User: How does a nanobody grip a mostly helical surface where aromatic and other greasy side chains lie among acidic and polar ones? My target is a TerB family tellurite resistance protein from a Saprospiraceae bacterium.

Target sequence: MSELKYSYNEFLGLLLIYIAHVDMEFTEDEREMIKNKIGQNALEKVLADFENMSDFQAFQAILSYKGVYYPTTEQKEEIMTDIKKLFLSDHDFSTLEKETYHFLLNMM

Starting nanobody: QVQLQESGGGLVQAGGSLRLSCAVSGITVSTTLMYWYRQAPGKQRELVAIIANEEHKSYADSAKGRFTISRDNTKNTVYLQMDNLKPEDTAVYYCNARYDRVQYWGQGTQVTVSS

Predicted starting complex, target first:
Amino acid sequence: MSELKYSYNEFLGLLLIYIAHVDMEFTEDEREMIKNKIGQNALEKVLADFENMSDFQAFQAILSYKGVYYPTTEQKEEIMTDIKKLFLSDHDFSTLEKETYHFLLNMM
Amino acid sequence: QVQLQESGGGLVQAGGSLRLSCAVSGITVSTTLMYWYRQAPGKQRELVAIIANEEHKSYADSAKGRFTISRDNTKNTVYLQMDNLKPEDTAVYYCNARYDRVQYWGQGTQVTVSS
């Protein structure tokens, strides 16, 4: 049995960073929001990993955690609700609506 | 160095079918998010379909049930099978790849559906 590469917070960081990069520039506000949610150490680790991932690798990595972190519709909806609350509280969420973003959320 | 070339467009009667091809070089389609878009004259470009792999595909509402996105990894080519075509499907169809946070576009192929 292989050990998980990412904790829940690191997984959530990857998801948030990926969403922030889809057809928009990764902003300092978004960076700060992610730091506040997952912590500086997790943020630094995931950002360094993300820079060495293709879009496809990030997409696959996010989906690979379904069995552990969001195996049920309810758990997926909890993640989606937390993402929407986090982004809506700090900036205009409409800037995150892109075809790739919706594709990822649908495939999760 | 990344190039996408669409082909397979043309004139077809309503109810007919076309298969569009997107030949890709410089990147590998099996490890890339691939898209079909279309743009009719005077309209905004709109998404038609996305493929990550055969288990992860998505379609715009206007395409569901009529269009199928697929790929052939040995030919490094992405396809859009379009069935039961309607005049409102008339547009230039574009292939798009998202690779390394950059979008790459083909030149487009014209599809014209006559009534």

Reply: It has to cover the greasy parts without leaving polar groups buried and unpartnered. All structures and binding outcomes here are computed, not measured. Numbering runs sequentially along each chain, without an antibody scheme, and substitutions always refer to the binder.

Initially, the binder's CDR1 and CDR2 loops meet the target's Phe56, Phe59 and Phe103. Its Tyr35 hydrogen-bonds to the target's Thr100, while Arg98 and Arg101 in CDR3 lie against the target's Asp55. Each candidate is built on, and compared with, the best design so far.

User: What happens with Thr31Asn and Ser58Arg?

Reply: Predicted affinity decreases sharply, and no reliable binding arrangement emerges. Thr31 in CDR1 originally rests on the target's Phe56, and Ser58 in CDR2 on its Phe103. More polar or bulkier replacements may suit those rings poorly, but their effects cannot be separated.

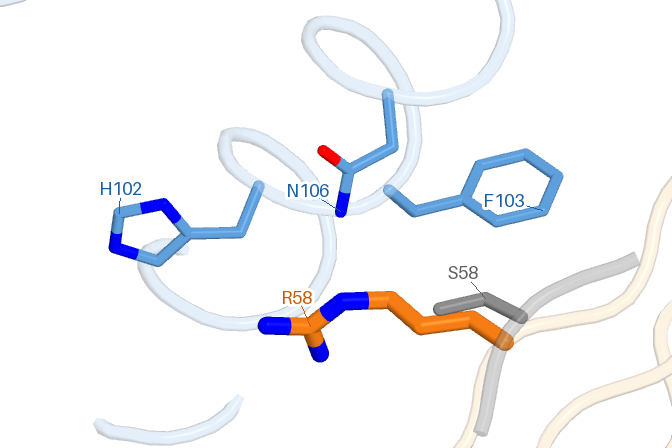
Ser58Arg near the target's His102, Phe103 and Asn106, with the old side chain gray, the new one orange and target residues blue. These views use one predicted model apiece and draw its polar contacts as dashes; the discussion ignores those that don't recur across predictions.

User: What about Tyr35Lys with Ile50Arg?

Reply: This candidate comes out far behind in the prediction, with its placement uncertain. It replaces both the hydrogen-bond partner of the target's Thr100 and the CDR2 isoleucine covering its Phe103. Burying positive charges there is plausibly costly.

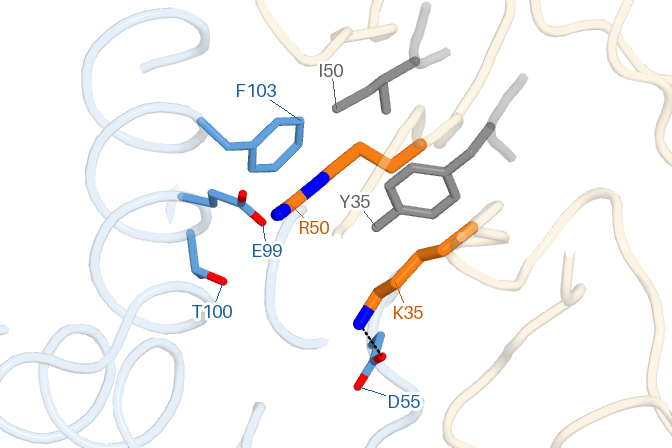
Ile50Arg and Tyr35Lys with the target's Asp55, Glu99, Thr100 and Phe103.

User: And Thr32Asp with Leu33Phe, both in CDR1?

Reply: The pair is predicted to diminish binding greatly. Thr32 only grazes the target's Phe56, while Leu33 sits loosely by its Phe56, Phe59 and Phe103. Without a dependable modelled complex, neither the new charge nor the larger ring can be blamed.

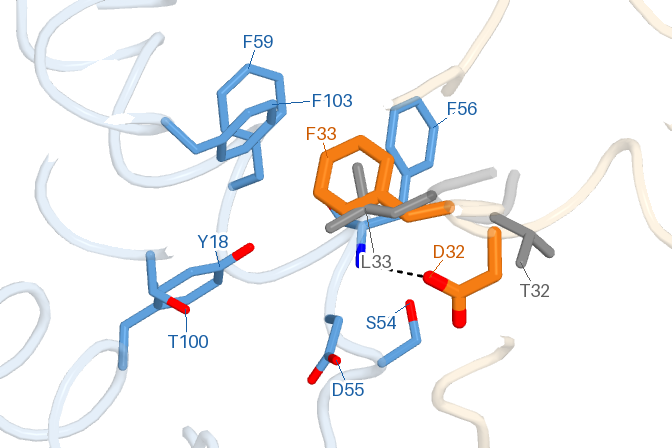
Leu33Phe and Thr32Asp beside the target's Phe56, Phe59 and Phe103.

User: How do Ile50Trp, His56Phe and Arg98Asn fare?

Reply: Predicted affinity decreases steeply, and the docking is unresolved. The original residues touch the target's Phe103, its Leu63 and Met107, and its Asp55, respectively. Crowding in CDR2 or losing a positive charge near the aspartate could be responsible.

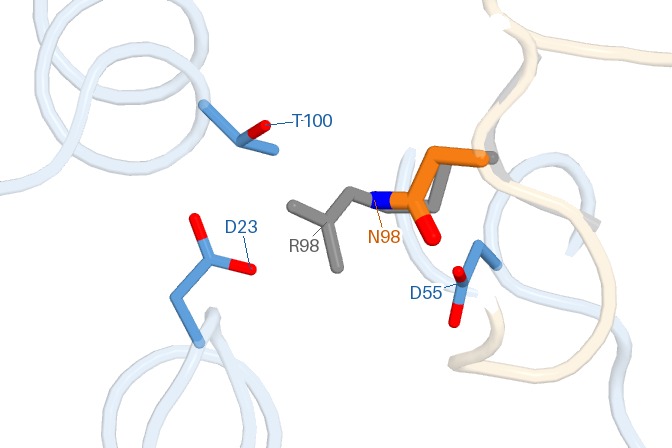
Arg98Asn, laid onto the earlier design's pose, with the target's Asp23, Asp55 and Thr100.

User: Suppose we combine Thr31Ile and Tyr35Asp.

Reply: They come out far behind in the prediction, without a trustworthy structure. Isoleucine seems compatible with the target's Phe56, but aspartate probably cannot reach its Thr100 as tyrosine does, and brings charge to an already acidic neighborhood.

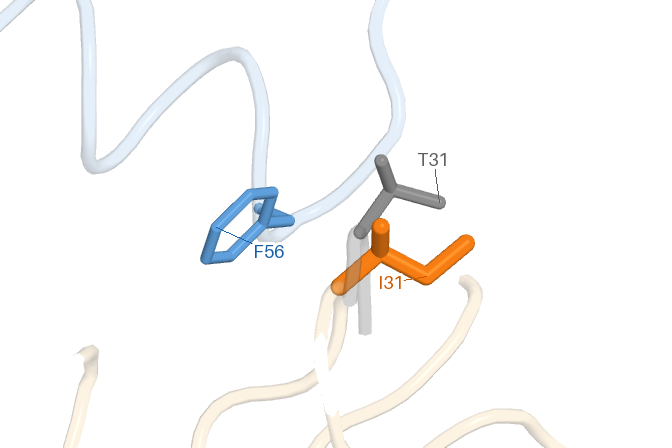
Thr31Ile next to the target's Phe56.

User: What do Thr31Glu and Gln103Tyr do?

Reply: They are predicted to boost binding greatly, making this the best design so far. Gln103 in CDR3 has no lasting contact, whereas tyrosine lies against the target's Leu96 and hydrogen-bonds to that residue's backbone and to Thr100. Glu31 loosens the contact with the target's Phe56. Elsewhere, the binder's Leu33 and Ala52 gain aromatic contacts, while Arg101 loses backbone hydrogen bonds. The tyrosine, offering both a ring and a hydroxyl, is the likelier contributor, though it is not isolated.

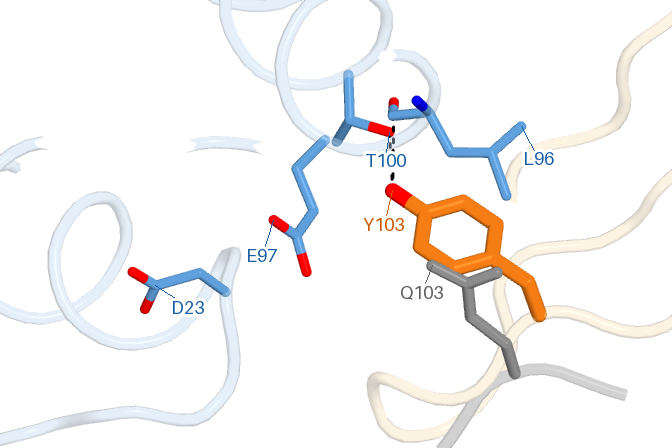
Gln103Tyr with the target's Asp23, Leu96, Glu97 and Thr100.

User: What follows from Thr32Asn and His56Tyr?

Reply: Predicted affinity decreases substantially. Position 32 still only brushes the target's Phe56, and tyrosine meets its Leu63 and Met107 as histidine does. However, the binder's Ala52 leaves the target's Phe56, and Arg98 loses a hydrogen bond to the target's Val22 backbone, suggesting an indirect disturbance.

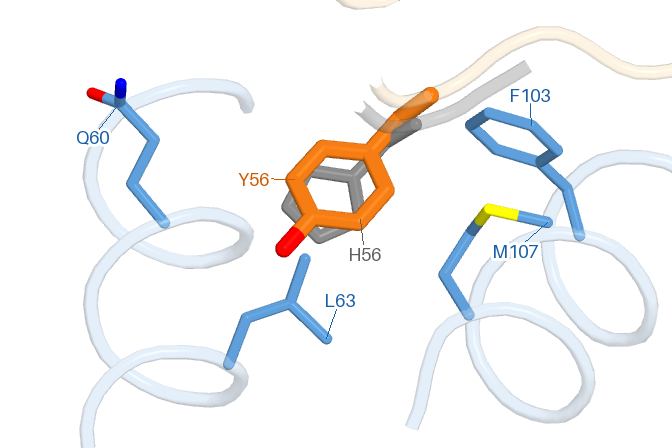
His56Tyr among the target's Gln60, Leu63, Phe103 and Met107.

User: Consider Glu31Lys, Tyr35Trp and Ala52Phe.

Reply: That combination comes out far behind in the prediction. Lys31 remains peripheral, and Trp35 loses the hydrogen bond to the target's Thr100. Phe52 reaches the target's Gln60 and Leu63 but gives up alanine's contact with its Phe103. The whole binder shifts, perhaps because the larger rings do not fit.

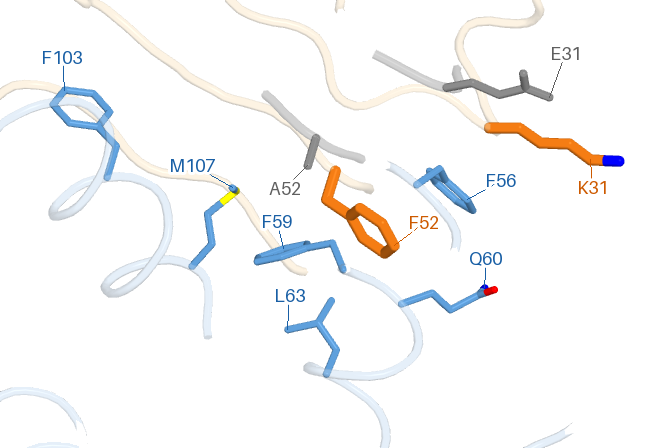
Ala52Phe and Glu31Lys near the target's Phe56, Phe59, Leu63 and Phe103.

User: How about Glu31Leu plus Arg98Tyr?

Reply: Together they are predicted to diminish binding severely. Leu31 hardly engages the target's Phe56. Tyr98 touches the target's Asp55 but loses arginine's salt bridge to it and hydrogen bond to the Val22 backbone. The binder's Asp100 also approaches that aspartate, so repulsion may add to the cost.

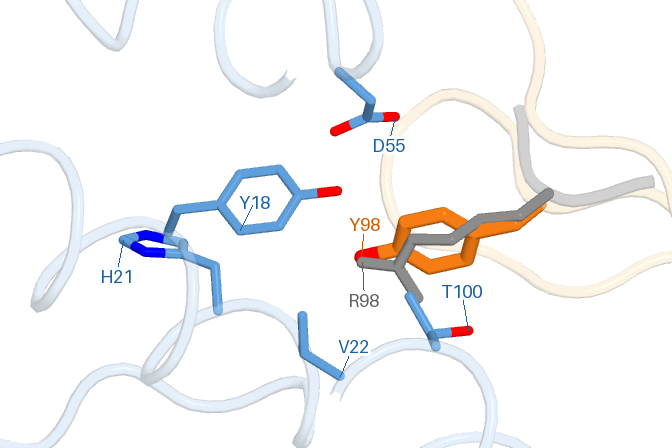
Arg98Tyr with the target's His21, Val22, Asp55 and Thr100.

User: And Ser30Leu with Lys57Arg?

Reply: Predicted affinity decreases markedly. Position 30 in CDR1 skims the target's Phe56 either way, and position 57 in CDR2 keeps a faint contact with its Met107 while losing one with Phe103. These small changes do not explain the result.

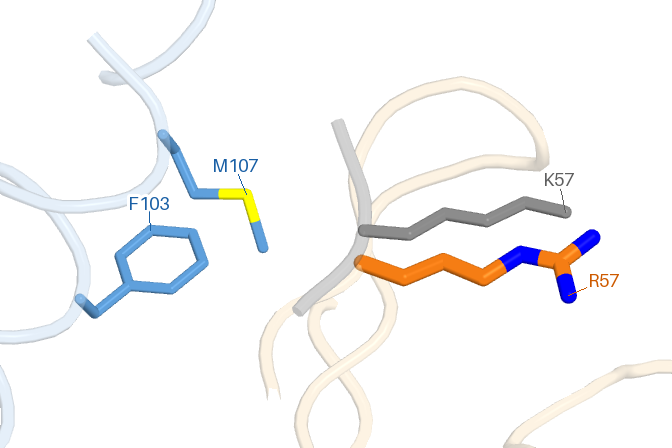
Lys57Arg near the target's Phe103 and Met107.

User: What comes of Leu33Phe with Asp100Trp?

Reply: Predicted affinity increases, and this becomes the best design so far. Phe33 keeps leucine's contacts with the target's Phe56, Phe59 and Phe103 and adds Asp55. In CDR3, Trp100 replaces an acid near that aspartate and spreads over the target's Asn52, Met53 and Ser54, while Arg101 regains backbone hydrogen bonds. Fuller packing and less repulsion may both help. The earlier setback with Leu33Phe may therefore reflect Thr32Asp or the different background.

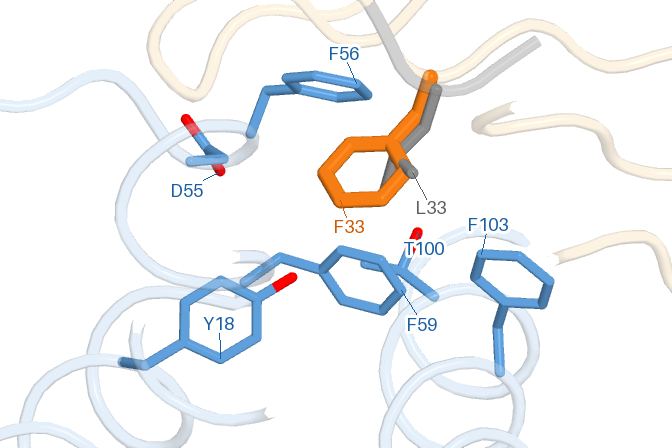
Leu33Phe with the target's Asp55, Phe56, Phe59 and Phe103.

User: Where do Ile50Tyr and Arg98Asn land?

Reply: Far behind in the prediction, with no credible docking. Tyrosine may crowd the target's Phe103, where isoleucine fits, and short, neutral asparagine cannot reproduce arginine's salt bridge to its Asp55.

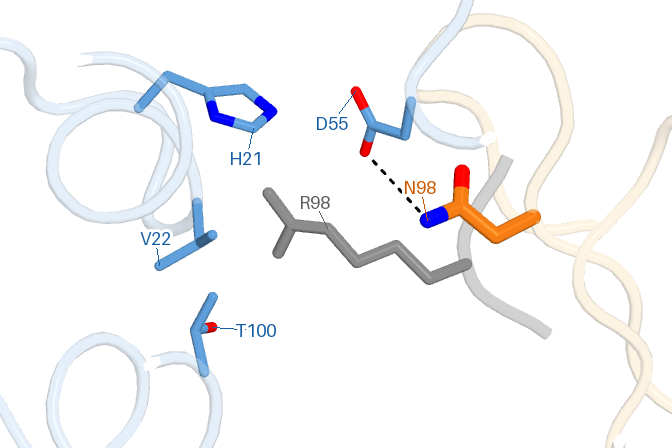
Arg98Asn near the target's His21, Val22, Asp55 and Thr100.

User: What about Ser58Arg with Arg101His?

Reply: This pair is predicted to diminish binding. Arg58 touches the target's Phe103 as serine does. His101 retains contacts with the target's Met24, Phe50 and Asp55 but loses the hydrogen bond to its Met53 backbone, possibly through shorter reach.

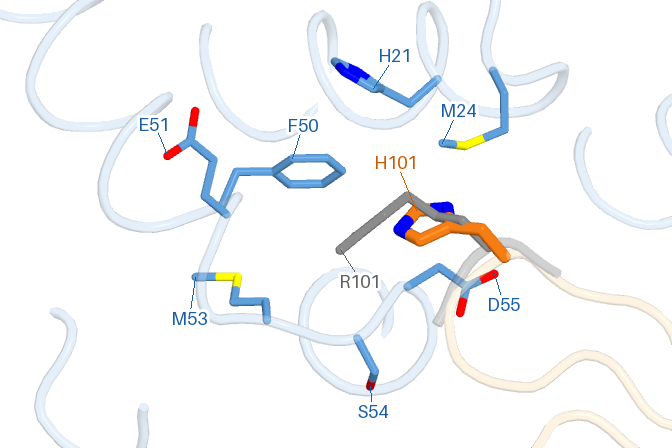
Arg101His with the target's Met24, Phe50, Met53 and Asp55.

User: How does the design respond to Glu31Asn and Tyr103Ala?

Reply: Its predicted affinity decreases sharply. Position 31 stays marginal, while alanine forfeits the tyrosine's contacts with the target's Leu96 and Thr100. The binder's Tyr35 also loses its hydrogen bond and Trp105 its contact with that leucine, suggesting that Tyr103 supports its neighbors.

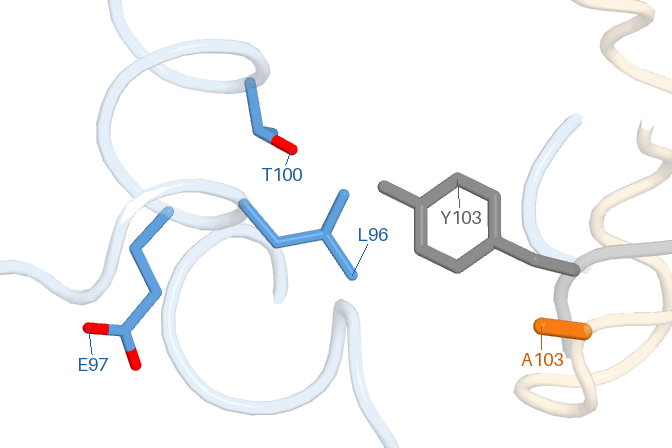
Tyr103Ala beside the target's Leu96, Glu97 and Thr100.

User: Take Phe33Glu, Ile50Leu and Trp100Tyr.

Reply: They come out far behind in the prediction, and the complex cannot be placed reliably. Ile50Leu reshapes the contact with the target's Phe103, and Trp100Tyr shrinks the ring over its Met53. Phe33Glu is the strongest suspect, since it puts an acid among the target's phenylalanines and beside its Asp55.

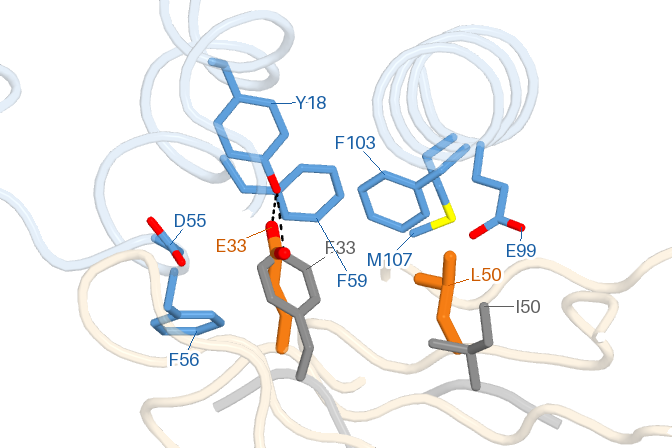
Phe33Glu and Ile50Leu with the target's Asp55, Phe56, Phe59 and Phe103.

User: What do Tyr99His, Arg101Tyr and Val102Lys do in CDR3?

Reply: They are predicted to boost binding, and all carry forward in the best design so far. Position 99 still only grazes the target's Asp55, and position 102 has no persistent contact. Tyr101 preserves arginine's contacts, adds the target's His21 and Ser54, and makes a further hydrogen bond to the Asp55 backbone, although Trp100 leaves the target's Asn52. A broad ring with a hydroxyl plausibly suits this spot, but the substitutions share the credit.

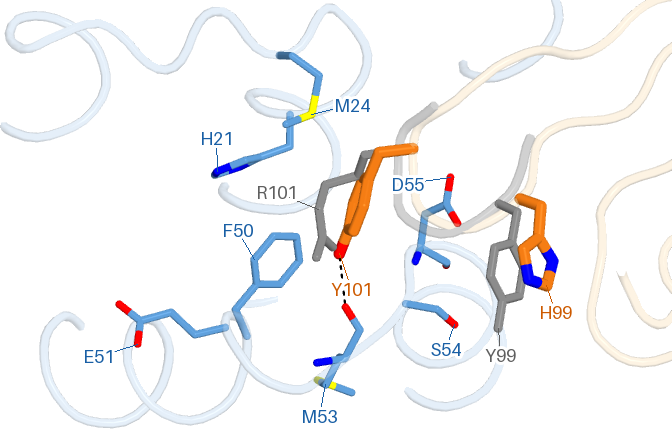
Arg101Tyr and Tyr99His near the target's His21, Met24, Phe50, Met53 and Asp55.

User: And Ser30Leu with Glu31Trp?

Reply: This candidate comes out behind in the prediction. Trp31 settles against the target's Phe56 more fully than glutamate, while position 30 stays at the fringe. However, the binder's Tyr103 loses its hydrogen bond to the target's Leu96 backbone, which may outweigh the added packing.

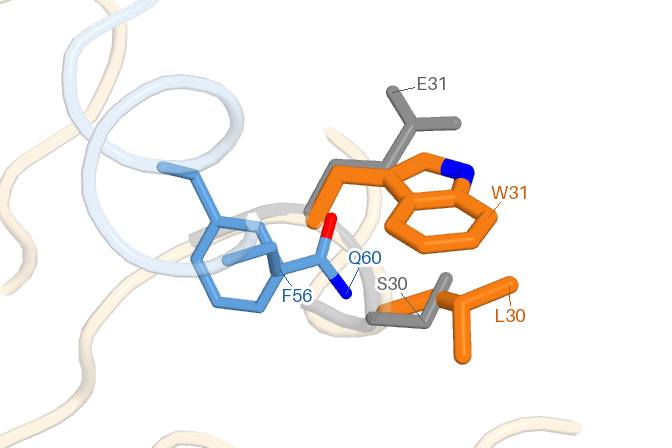
Glu31Trp and Ser30Leu by the target's Phe56 and Gln60.

User: What is the effect of Thr32Ile and Tyr35Phe?

Reply: Predicted affinity decreases greatly. Position 32 remains only lightly engaged, but Phe35, lacking the hydroxyl, loses hold of the target's Thr100. The binder's Tyr101 and Tyr103 lose hydrogen bonds too, and Tyr37 leaves the target's Leu96. That hydroxyl may help align the interface, though Thr32Ile could contribute.

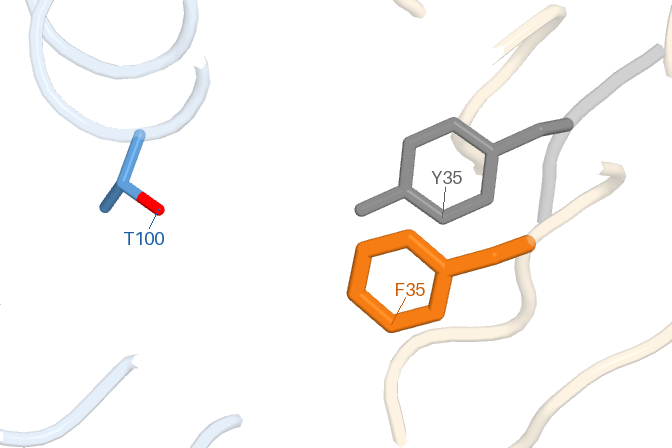
Tyr35Phe opposite the target's Thr100.

User: How about Phe33Tyr with Tyr103Lys?

Reply: The pair is predicted to diminish binding heavily, leaving no convincing arrangement. Tyr33 would bring a hydroxyl among the target's phenylalanines, while Lys103 removes the ring and hydroxyl that engage its Leu96 and Thr100. Either could be costly.

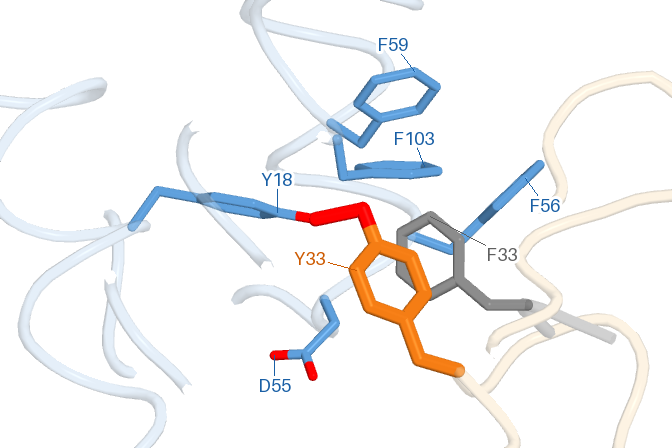
Phe33Tyr with the target's Tyr18, Asp55, Phe56, Phe59 and Phe103.

User: Which design is best overall?

Reply: The one carrying Thr31Glu, Leu33Phe, Tyr99His, Asp100Trp, Arg101Tyr, Val102Lys and Gln103Tyr. It comes out far ahead of the start in the prediction, with a confidently modelled interface.

Final sequence: QVQLQESGGGLVQAGGSLRLSCAVSGITVSETFMYWYRQAPGKQRELVAIIANEEHKSYADSAKGRFTISRDNTKNTVYLQMDNLKPEDTAVYYCNARHWYKYYWGQGTQVTVSS

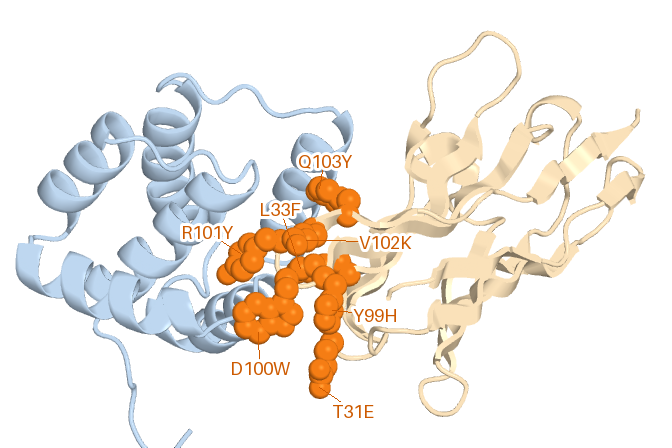
The whole final complex, with the target pale blue, the binder pale orange and side chains that differ from the start as orange spheres.

User: So what does this target want from a binder?

Reply: The predictions favor close-fitting nonpolar cover for the target's Phe56, Phe59 and Phe103. The binder supplies it with Phe33, Ile50 and a small Ala52, flanked by Ser58 and by His56, which meets the target's Leu63 and Met107.

Around the target's Leu96 and Thr100, they favor rings bearing hydroxyls: binder Tyr35 and Tyr103, supported by framework Tyr37 and Trp105. Around the target's Asp55, they favor binder Arg98 for the salt bridge, Trp100 over the target's Met53 and Ser54, and Tyr101 for packing and hydrogen bonds to the target's backbone.

They disfavor charges at binder positions 33, 35 and 50, large rings at 50 and 52, and giving up Arg98, Tyr35 or Tyr103. Extra bulk at the CDR1 fringe shows no predicted benefit. Because every candidate combines substitutions, these single-position preferences remain inferences.